# Reading a nanobody interface with a C40 family peptidase

The target is a C40 family peptidase from Candidatus Fermentithermobacillaceae bacterium.

Target sequence: MKYEDFVGIPFRFGGRDKSGIDCLGLVCAYQRHRGFYIPDRDGLPMERDRQPDYMERAIKTLSKYCVQVEEVEPGDIILMRLPGGYTHIGVMVDESNMLHVLKNRPSGVEPVLKYGRRVVAVFRPITPLRHRNRLA

Starting nanobody binder, numbered sequentially along the chain: QVKLQESGGGLVQPGESLTLSCAVSVRLEDVYIMGWYRQAPGKQREMVASINVDGVAAYLDSVKGRFTVSRDNTKNTVKLQMNSLKPEDTAIYYCNAFLLRDGEFGNYWGQGTQVTVSS

In silico complex, binder last:
Amino acid sequence: MKYEDFVGIPFRFGGRDKSGIDCLGLVCAYQRHRGFYIPDRDGLPMERDRQPDYMERAIKTLSKYCVQVEEVEPGDIILMRLPGGYTHIGVMVDESNMLHVLKNRPSGVEPVLKYGRRVVAVFRPITPLRHRNRLA
Amino acid sequence: QVKLQESGGGLVQPGESLTLSCAVSVRLEDVYIMGWYRQAPGKQREMVASINVDGVAAYLDSVKGRFTVSRDNTKNTVKLQMNSLKPEDTAIYYCNAFLLRDGEFGNYWGQGTQVTVSS
């Protein structure tokens, strides 16, 4: 498994592939690569001007497929509140570094300690991919 | 205000059972994840069990098969059934709720209840 395949993807709100991806799309795609299922869609339109409602719905969905943990491990999802009231998520690729994508830069890896007290919660996926042979 | 109140702790002998209960002041349907955590003296707090809104539970490996978490939305309570208790289970046990309140995601904690398993 290589997290490097998820680095360098341009940001696009509502994006779900290598031509453009947002933080939810990136985290969910990385989890599928790891063999875990988290839905990256809820059936509602993904409109640019629905950002606050978009992330609220995303975290509600994500919480159904994860548990909250205290100690960070590779694969864990980091929930953050960024300046300006942004809800943001990334995924740990090792004990110290997080893969994420921010507006105006491609996806990349940063030390999670850079975000310090902005971290609100850590989630661990618990739902294996069902009835699919994508891991092979 | 989100209030969590644990009860059911106590002193027991190895192999005995206890049931912890957590009364929650908000509707459990509005709580995204409920959890039980514990902290022994001189150690970091650790997650023992959690349960999501759909009733899916997860457990710390060392308690798996001995502890069972459950939720009762009608009574607005979350319980932790602890069987086959061992001295290493001695800790203060905390109830935790993760939810969205006033536009912000956050964690809310109870005051804790002591569980002591004699050595």
């Amino acid at each position: 498994m290589k997290y490097e395949d998820f680095v360098g993807i341009p940001f696009r709100f509502g994006g779900r592939d290598k031509s453009g991806i947002d933080c939810l799309g990136l985290v969910c795609a990385y989890q599928r690569h790891r063999g875990f299922y988290i839905p990256d869609r809820d059936g509602l339109p993904m409109e640019r001007d629905r950002q606050p409602d978009y992330m609220e719905r995303a975290i509600k969905t994500l919480s159904k497929y994860c548990v909250q943990v205290e100690e960070v491990e590779p694969g864990d999802i980091i929930l953050m509140r960024l300046p300006g009231g942004y809800t943001h998520i990334g995924v740990m690729v090792d004990e110290s570094n997080m893969l994420h994508v921010l507006k105006n830069r491609p996806s990349g890896v940063e030390p999670v300690l850079k975000y310090g007290r902005r971290v609100v919660a850590v989630f661990r996926p618990i739902t294996p991919l069902r009835h699919r042979n994508r891991l092979a | 205000q989100v209030k969590l109140q644990e009860s059911g702790g106590g002193l027991v002998q190895p192999g005995e059972s206890l049931t912890l209960s957590c009364a929650v002041s908000v509707r459990l349907e509005d709580v995204y994840i409920m959890g039980w955590y514990r902290q022994a003296p001189g150690k970091q707090r650790e997650m023992v069990a959690s349960i999501n809104v759909d009733g899916v539970a997860a457990y710390l490996d060392s308690v798996k098969g001995r502890f069972t978490v459950s939720r009762d939305n009608t009574k607005n309570t979350v319980k932790l059934q602890m069987n086959s208790l061992k001295p290493e289970d001695t800790a203060i046990y905390y109830c935790n709720a993760f939810l969205l309140r006033d536009g912000e995601f956050g964690n809310y904690w109870g005051q804790g209840t002591q569980v002591t398993v004699s050595s």

Every structure and outcome here comes from comparing computer-predicted interfaces, and none is measured.

## CDR3 and the target's hydrophobic patch

Problem: Binder Phe98 rests on target Ile59, Leu79, Ala121 and Phe123, while Asp54 and Val56 graze target Lys64 and Ile126, respectively. Would p.Asp54Gln/p.Val56Trp/p.Phe98Tyr likely compromise the binder's hold?

Solution: Yes, the predicted hold suffers greatly, and no reliable pose emerges. Tyrosine may force a hydroxyl into a nonpolar patch, although the bulky tryptophan could also be responsible.

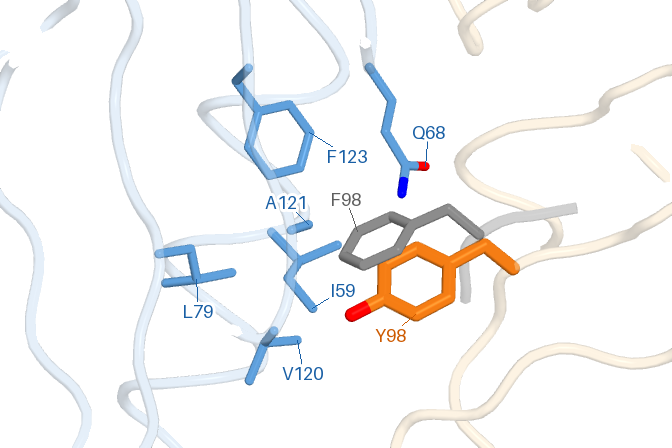
The mutation p.Phe98Tyr, old side chain gray and new orange, with target residues including Ile59, Leu79, Ala121 and Phe123 in blue. Here and below, any dashes link polar atoms that lie close in one sampled model; the text counts only contacts that most of the models share.

Problem: Binder Ala58 touches target Val67, and Phe105 lies against target Glu56, Ile59, Leu79 and Thr87, sharing part of Phe98's patch. How is binding affected by p.Ala58Pro/p.Phe98Tyr/p.Phe105Trp?

Solution: Very negatively, in the prediction. The binder's placement becomes uncertain, so there are no new contacts to read. Two enlarged aromatic side chains may crowd one another, and proline could distort the CDR2 backbone.

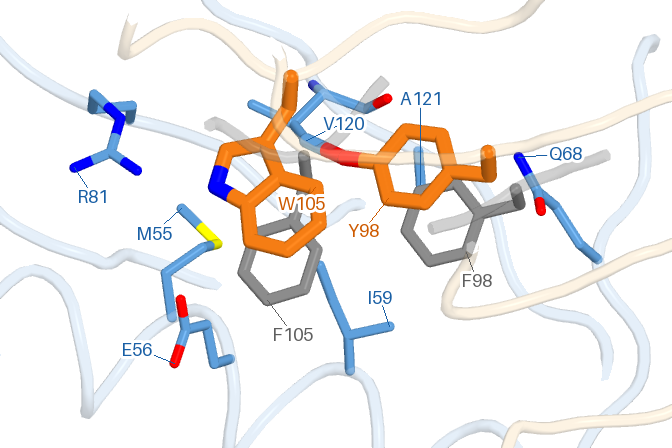
The mutations p.Phe98Tyr/p.Phe105Trp beside target Glu56, Ile59, Arg81 and Ala121.

Problem: Binder Ser50 skims target Val67, Phe98 covers the hydrophobic patch, and Glu104 forms a salt bridge with target Arg81. What do you predict p.Ser50Met/p.Phe98Thr/p.Glu104Trp does to complex formation?

Solution: Complex formation is predicted to be strongly disfavoured, with no dependable docking. Giving up both a broad nonpolar ring and a charge pair plausibly costs too much.

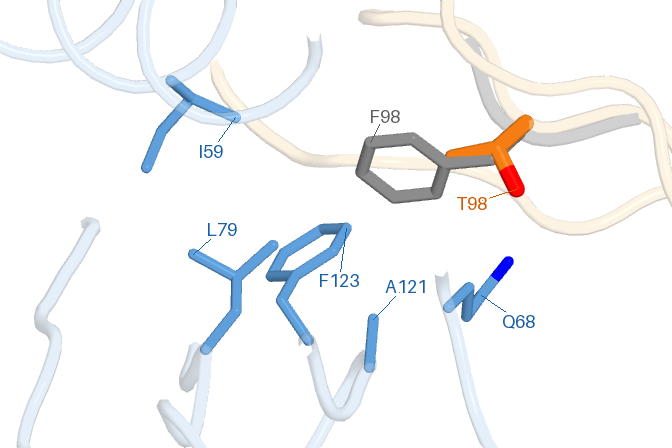
The mutation p.Phe98Thr, overlaid on the parent's pose, with target Ile59, Leu79, Ala121 and Phe123.

## CDR1 and the target strand around Gln68

Problem: Binder Ile33 contacts target Ser63, Val67 and Phe123, and Leu100 leans on target Glu56. Compared with the parent sequence, does the p.Ile33Asn/p.Leu100Tyr version have improved binding?

Solution: Yes, predicted binding improves, and this design becomes the parent sequence. Asn33 hydrogen-bonds to the backbone and side chain of target Gln68, while Tyr100 stays against Glu56. Binder Met47 gains contact with target Gln68 and Glu70, including a backbone hydrogen bond to the latter. In exchange, binder Tyr37 and Arg45 release Glu70, and binder Asn52 loses its bond to target Lys64. An amide probably suits the strand's exposed polar groups, but neither mutation is tested alone.

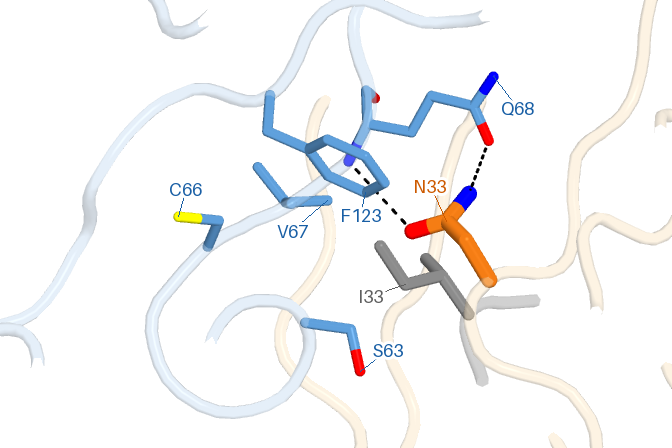
The mutation p.Ile33Asn beside target Ser63, Val67, Gln68 and Phe123.

## The target helix and its neighbouring surfaces

Problem: Binder Tyr32 lies across Ile59, Lys60 and Ser63 of a target helix, and Ala58 meets target Val67. Is p.Tyr32Phe/p.Ala58Lys an improvement over the parent sequence?

Solution: No, it is predicted to be a large step backward. Phe32 keeps the helix contacts, but Lys58 hardly reaches Val67, and binder Met47 leaves target Gln68. Suspicion falls on lysine, whose charge is a poor match for valine.

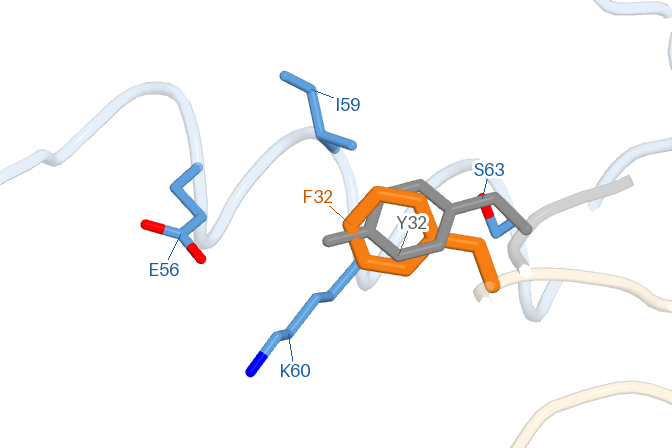
The mutation p.Tyr32Phe against target Glu56, Ile59, Lys60 and Ser63.

Problem: Binder Phe98 now sits on target Leu79, Val120, Ala121 and Phe123, while Glu104 still pairs with target Arg81. Is this binder improved by p.Phe98His/p.Glu104Leu?

Solution: It appears not; modelled binding worsens sharply, and the complex has no convincing arrangement. Histidine brings polarity to a greasy surface, and leucine cannot balance arginine's charge. Either mismatch could contribute.

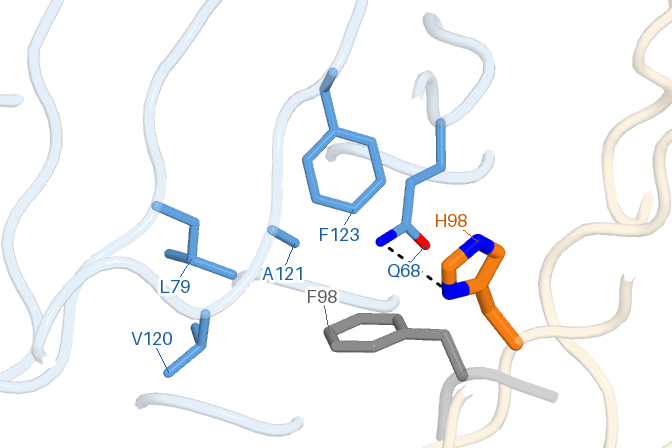
The mutation p.Phe98His among target Leu79, Val120, Ala121 and Phe123.

Problem: Binder Tyr32 covers the target helix, and Ser50 hydrogen-bonds to the backbone of target Gln68. Would p.Tyr32Gly/p.Ser50Ala likely compromise the hold?

Solution: Yes, the expected loss is large. Gly32 only brushes target Ser63 and Lys64, and Ala50 trades the hydrogen bond for contact with target Val67. The binder shifts: its Asn33 abandons Gln68 for the backbones of target Ser63 and Cys66, and its Asn52 bonds to target Thr127. The ring and hydroxyl may together keep the loops in register.

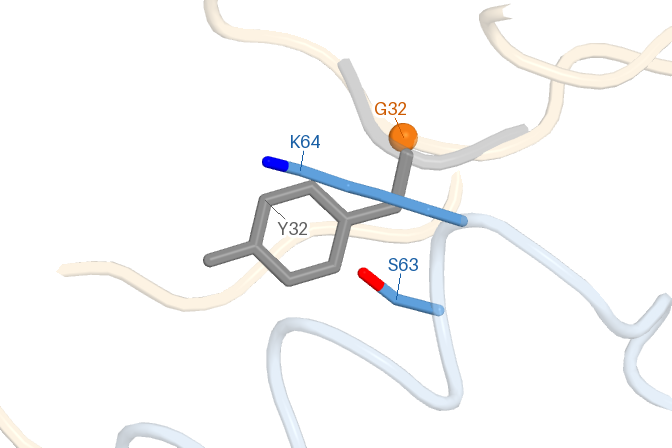
The mutation p.Tyr32Gly, with the old binder overlaid on the new pose, near target Ser63 and Lys64.

Problem: Binder Asn52 hydrogen-bonds to the backbone of target Cys66, just beyond the helix under binder Tyr32. How is binding affected by p.Tyr32His/p.Asn52Arg?

Solution: Negatively, by a wide computed margin, and no pose can be trusted. Arginine may be too long to replace a close backbone bond, while histidine offers the helix less nonpolar surface.

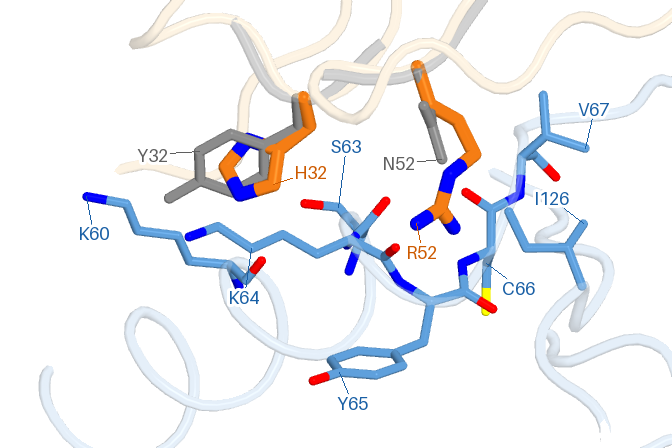
The mutations p.Tyr32His/p.Asn52Arg, overlaid on the parent's pose, with target Lys60, Ser63, Lys64 and Cys66.

Problem: Along the target helix, binder Tyr32 meets Ile59, Lys60 and Ser63, binder Val53 meets Lys64, and binder Tyr100 meets Glu56. Can you predict the effect of p.Tyr32Ile/p.Val53Leu/p.Tyr100Arg on complex formation?

Solution: It is predicted to be disfavoured. Arg100 gains a salt bridge with Glu56, but Ile32 retains only Ile59, and Leu53 merely grazes Ser63. Binder Tyr37 picks up target Glu70 and Glu71, while binder Asn33 and Met47 lose hydrogen bonds. The new charge pair apparently cannot repay these losses.

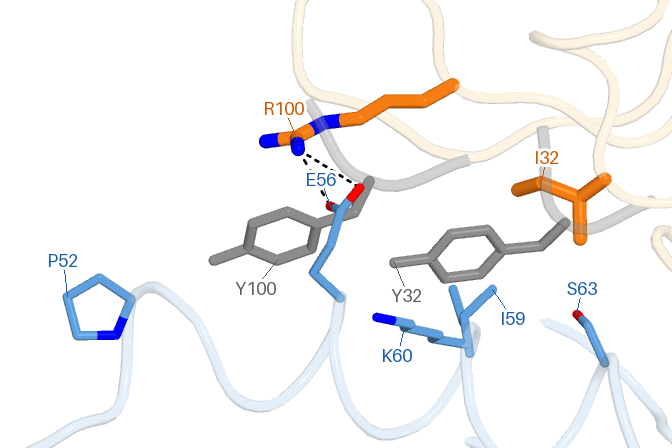
The mutations p.Tyr32Ile/p.Tyr100Arg beside target Glu56, Ile59, Lys60 and Ser63.

Problem: Binder Tyr32 spans the same helix face, and Asp54 scarcely meets target Lys64. Does the p.Tyr32Phe/p.Asp54Ser version bind better than the parent sequence?

Solution: No, predicted binding is on a par, so the parent sequence stays. Phe32 preserves the helix contacts, and Ser54 bonds to Lys64's backbone. At target Arg81, binder Phe105 gains a backbone hydrogen bond as Glu104 loses some packing. Tyr32's hydroxyl looks dispensable, which strengthens the case against Lys58 in the earlier Phe32 design.

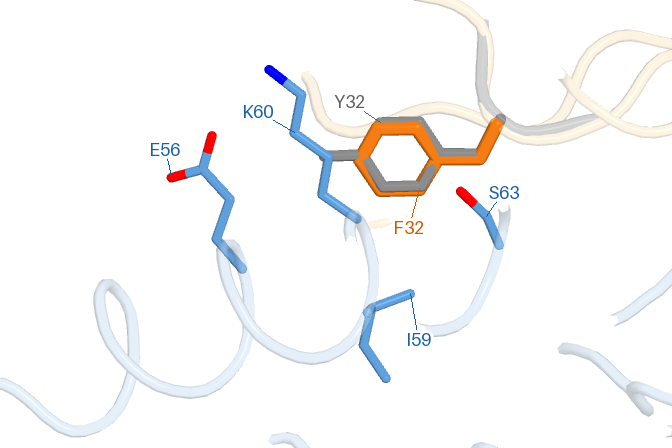
The mutation p.Tyr32Phe with target Glu56, Ile59, Lys60 and Ser63.

Problem: Binder Tyr32 contacts the target helix, Ser50 the backbone of target Gln68, and Phe98 the hydrophobic patch. Is p.Tyr32Thr/p.Ser50Tyr/p.Phe98Leu an improvement?

Solution: No, the prediction is a long step backward, without a credible bound position. Two rings disappear from broad contact surfaces while another replaces a small serine, so both gaps and crowding are plausible.

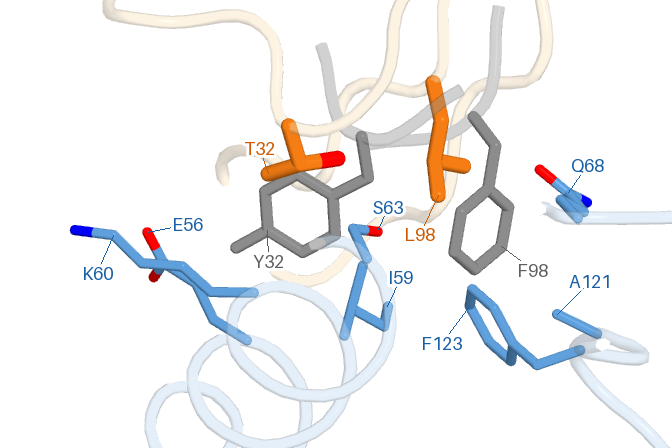
The mutations p.Tyr32Thr/p.Phe98Leu near target Ile59, Lys60, Ser63, Ala121 and Phe123.

## Hydrogen bonds to the strands, and the CDR3 loop

Problem: Binder Asn33 and Ser50 both hydrogen-bond to target Gln68, and Val56 rests on target Ile126. Is the binder improved by p.Asn33Ala/p.Ser50Thr/p.Val56Leu?

Solution: It appears not; computed binding worsens. Thr50 keeps its backbone bond and Leu56 keeps Ile126, but Ala33 touches Gln68 without bonding to it. Binder Asn52 gains a bond to target Lys64, while Tyr32 slips off target Ser63. The missing amide is the likeliest cause, though it is not isolated.

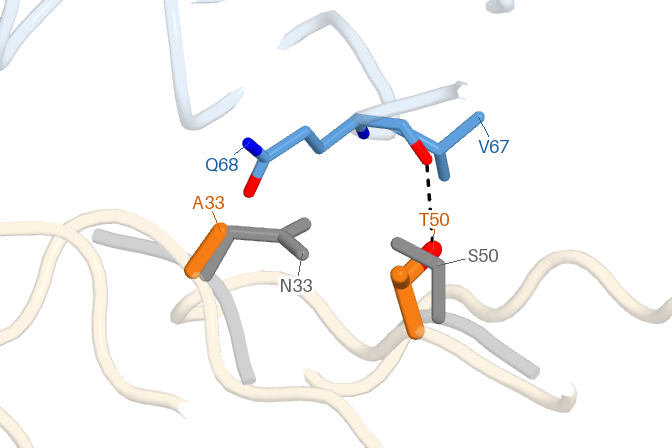
The mutations p.Asn33Ala/p.Ser50Thr beside target Val67 and Gln68.

Problem: Binder Asn33 bonds to target Gln68, and Phe105 nestles among target Glu56, Ile59, Leu79 and Thr87. Would p.Asn33Val/p.Phe105Lys likely compromise the hold?

Solution: Yes, severely, according to the prediction, which leaves the pose unresolved. Valine's side chain cannot hydrogen-bond, and lysine, despite the nearby Glu56, probably substitutes poorly for a ring against isoleucine and leucine.

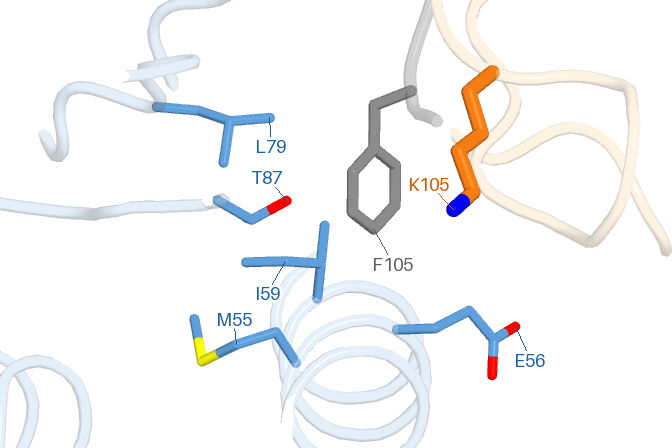
The mutation p.Phe105Lys, overlaid on the parent's pose, with target Glu56, Ile59, Leu79 and Thr87.

Problem: Binder Asn33 and Asn52 hold the target backbone at Gln68 and Cys66, while Phe105 contacts target Ile59, Leu79 and their neighbours. How is binding affected by p.Asn33Phe/p.Asn52Ala/p.Phe105Tyr?

Solution: Very negatively, as modelled, with no well-defined complex. Removing both amides plausibly loosens the strand contact, so we cannot tell whether the extra hydroxyl on Tyr105 matters.

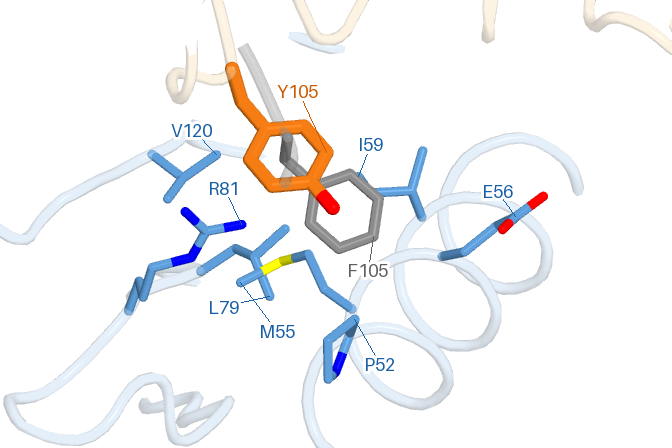
The mutation p.Phe105Tyr near target Met55, Glu56, Ile59 and Leu79.

Problem: Binder Glu104 pairs with target Arg81, and Phe105 reaches target Glu56, Ile59, Leu79 and Thr87. What do you predict for complex formation with p.Glu104Arg/p.Phe105Pro?

Solution: It is predicted to be disfavoured. Arg104 finds no lasting partner, and Pro105 reaches only target Ile59 and Val120. Contacts appear elsewhere, including a salt bridge from binder Asp54 to target Lys64, but they seem insufficient to offset a lost ring and a positive charge placed near Arg81.

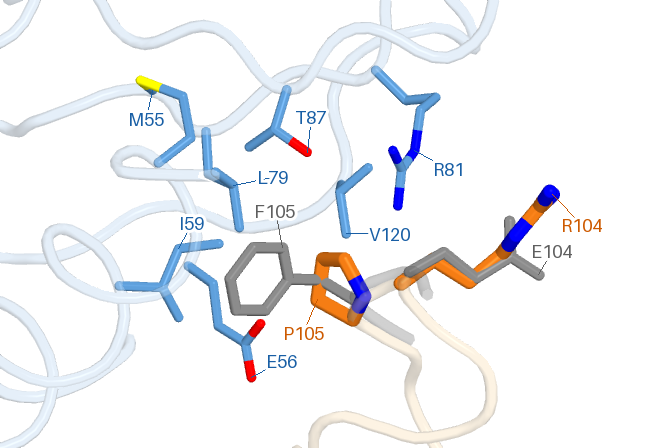
The mutations p.Glu104Arg/p.Phe105Pro with target Ile59, Leu79, Arg81 and Val120.

Problem: Binder Asn33 bonds to both backbone and side chain of target Gln68, and Asp54 brushes target Lys64. Compared with the parent sequence, has p.Asn33Gln/p.Asp54Ala improved binding?

Solution: No, predicted binding declines. Gln33 bonds to the backbones of target Ser63, Cys66 and Gln68 and lies against Val67, Gln68 and Phe123, while Ala54 remains marginal. These rich contacts do not readily explain the decline, although the bond to Gln68's side chain is gone.

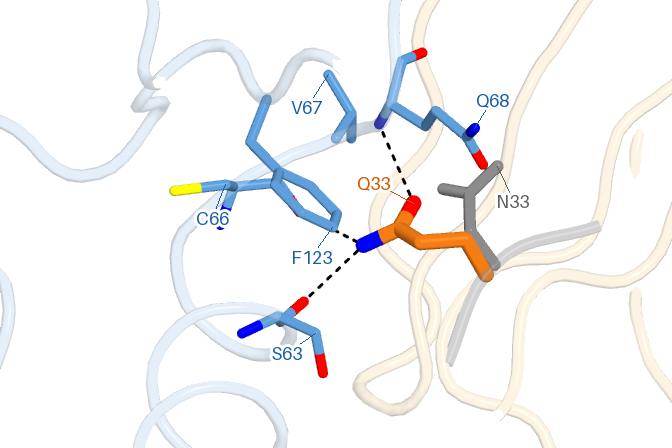
The mutation p.Asn33Gln beside target Ser63, Cys66, Val67, Gln68 and Phe123.

Problem: Binder Tyr32 lies on the target helix, and Asn107 hydrogen-bonds to the backbone of target Val120. Is p.Tyr32Trp/p.Asn107Leu an improvement over the parent sequence?

Solution: No, it is a major predicted setback. Trp32 keeps the helix contacts and adds target Glu56, which binder Phe105 loses. Leu107 only skims target Gln68 and Val120. Losing the backbone bond may be costly, or the larger ring may disturb CDR3.

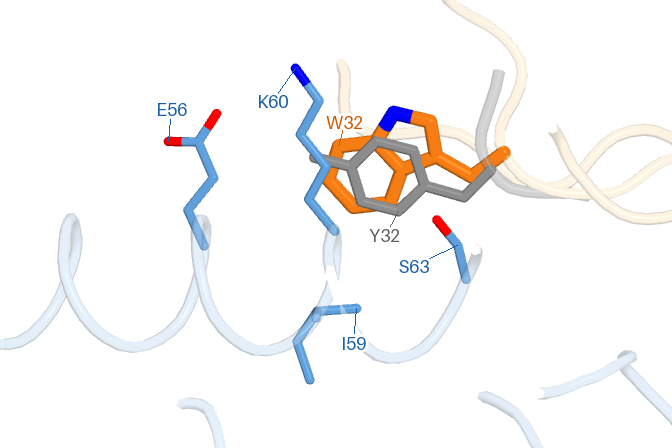
The mutation p.Tyr32Trp against target Glu56, Ile59, Lys60 and Ser63.

## CDR2 beside target Lys64 and Val67

Problem: Binder Val53 leans on target Lys64, which binder Asp54 hardly reaches, and Ala58 sits against target Val67. Is the binder improved by p.Val53Ser/p.Asp54Val/p.Ala58Leu?

Solution: It appears so; predicted binding improves, and these mutations are kept. Val54 takes over the Lys64 contact as Ser53 recedes, and Leu58 spans target Val67 and Arg124. Binder Val56 also reaches Val67, and binder Tyr37 and Arg45 recover target Glu70. Binder Met47 loses some packing, and Asn33 loses its bond to the side chain of target Gln68. Broader nonpolar coverage probably helps, though no single mutation can claim the gain.

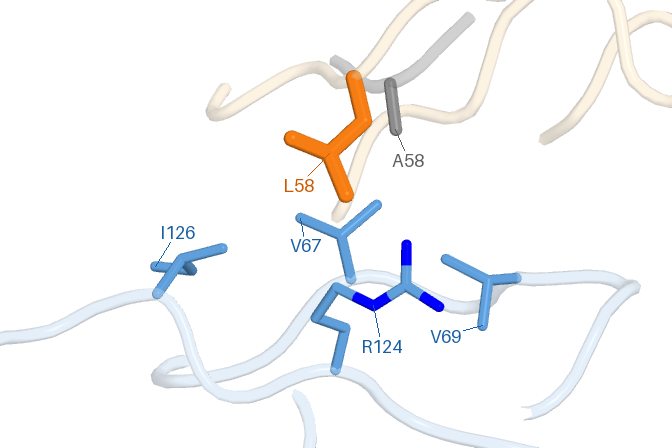
The mutation p.Ala58Leu with target Val67, Val69, Arg124 and Ile126.

## The whole interface

The best design carries p.Ile33Asn/p.Val53Ser/p.Asp54Val/p.Ala58Leu/p.Leu100Tyr. Its interface is confidently modelled, and it is predicted to bind far better than the starting nanobody.

Final sequence: QVKLQESGGGLVQPGESLTLSCAVSVRLEDVYNMGWYRQAPGKQREMVASINSVGVALYLDSVKGRFTVSRDNTKNTVKLQMNSLKPEDTAIYYCNAFLYRDGEFGNYWGQGTQVTVSS

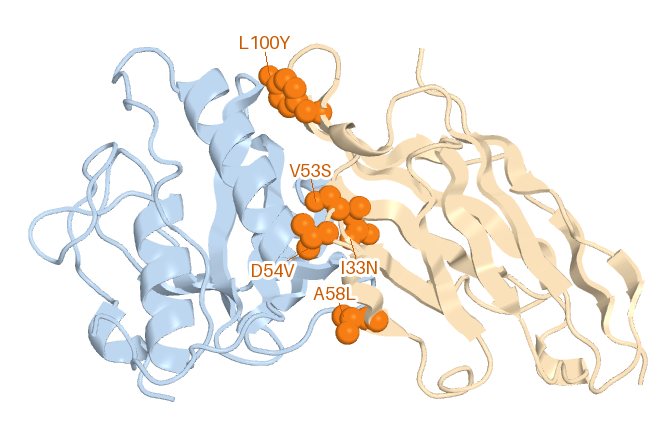
The whole final complex, target pale blue and binder pale orange, with side chains that differ from the start as orange spheres.

What does this target want? The predictions favour phenylalanine at binder positions 98 and 105, covering the nonpolar surface around target Ile59, Leu79, Ala121 and Phe123, and tyrosine or phenylalanine at binder position 32 against the helix. They favour short polar side chains, binder Asn33, Ser50, Asn52 and Asn107, bonding to the target backbone at Gln68, Cys66 and Val120. Around these, binder Val54, Val56 and Leu58 supply nonpolar contact, Tyr100 rests on target Glu56, and binder Glu104 and Arg45 pair with target Arg81 and Glu70.

The predictions disfavour designs that replace either CDR3 phenylalanine, shrink the ring at binder position 32, remove or lengthen the backbone-binding amides, give up Glu104, or put lysine at position 58. Because the mutations always come in groups, each preference remains an inference.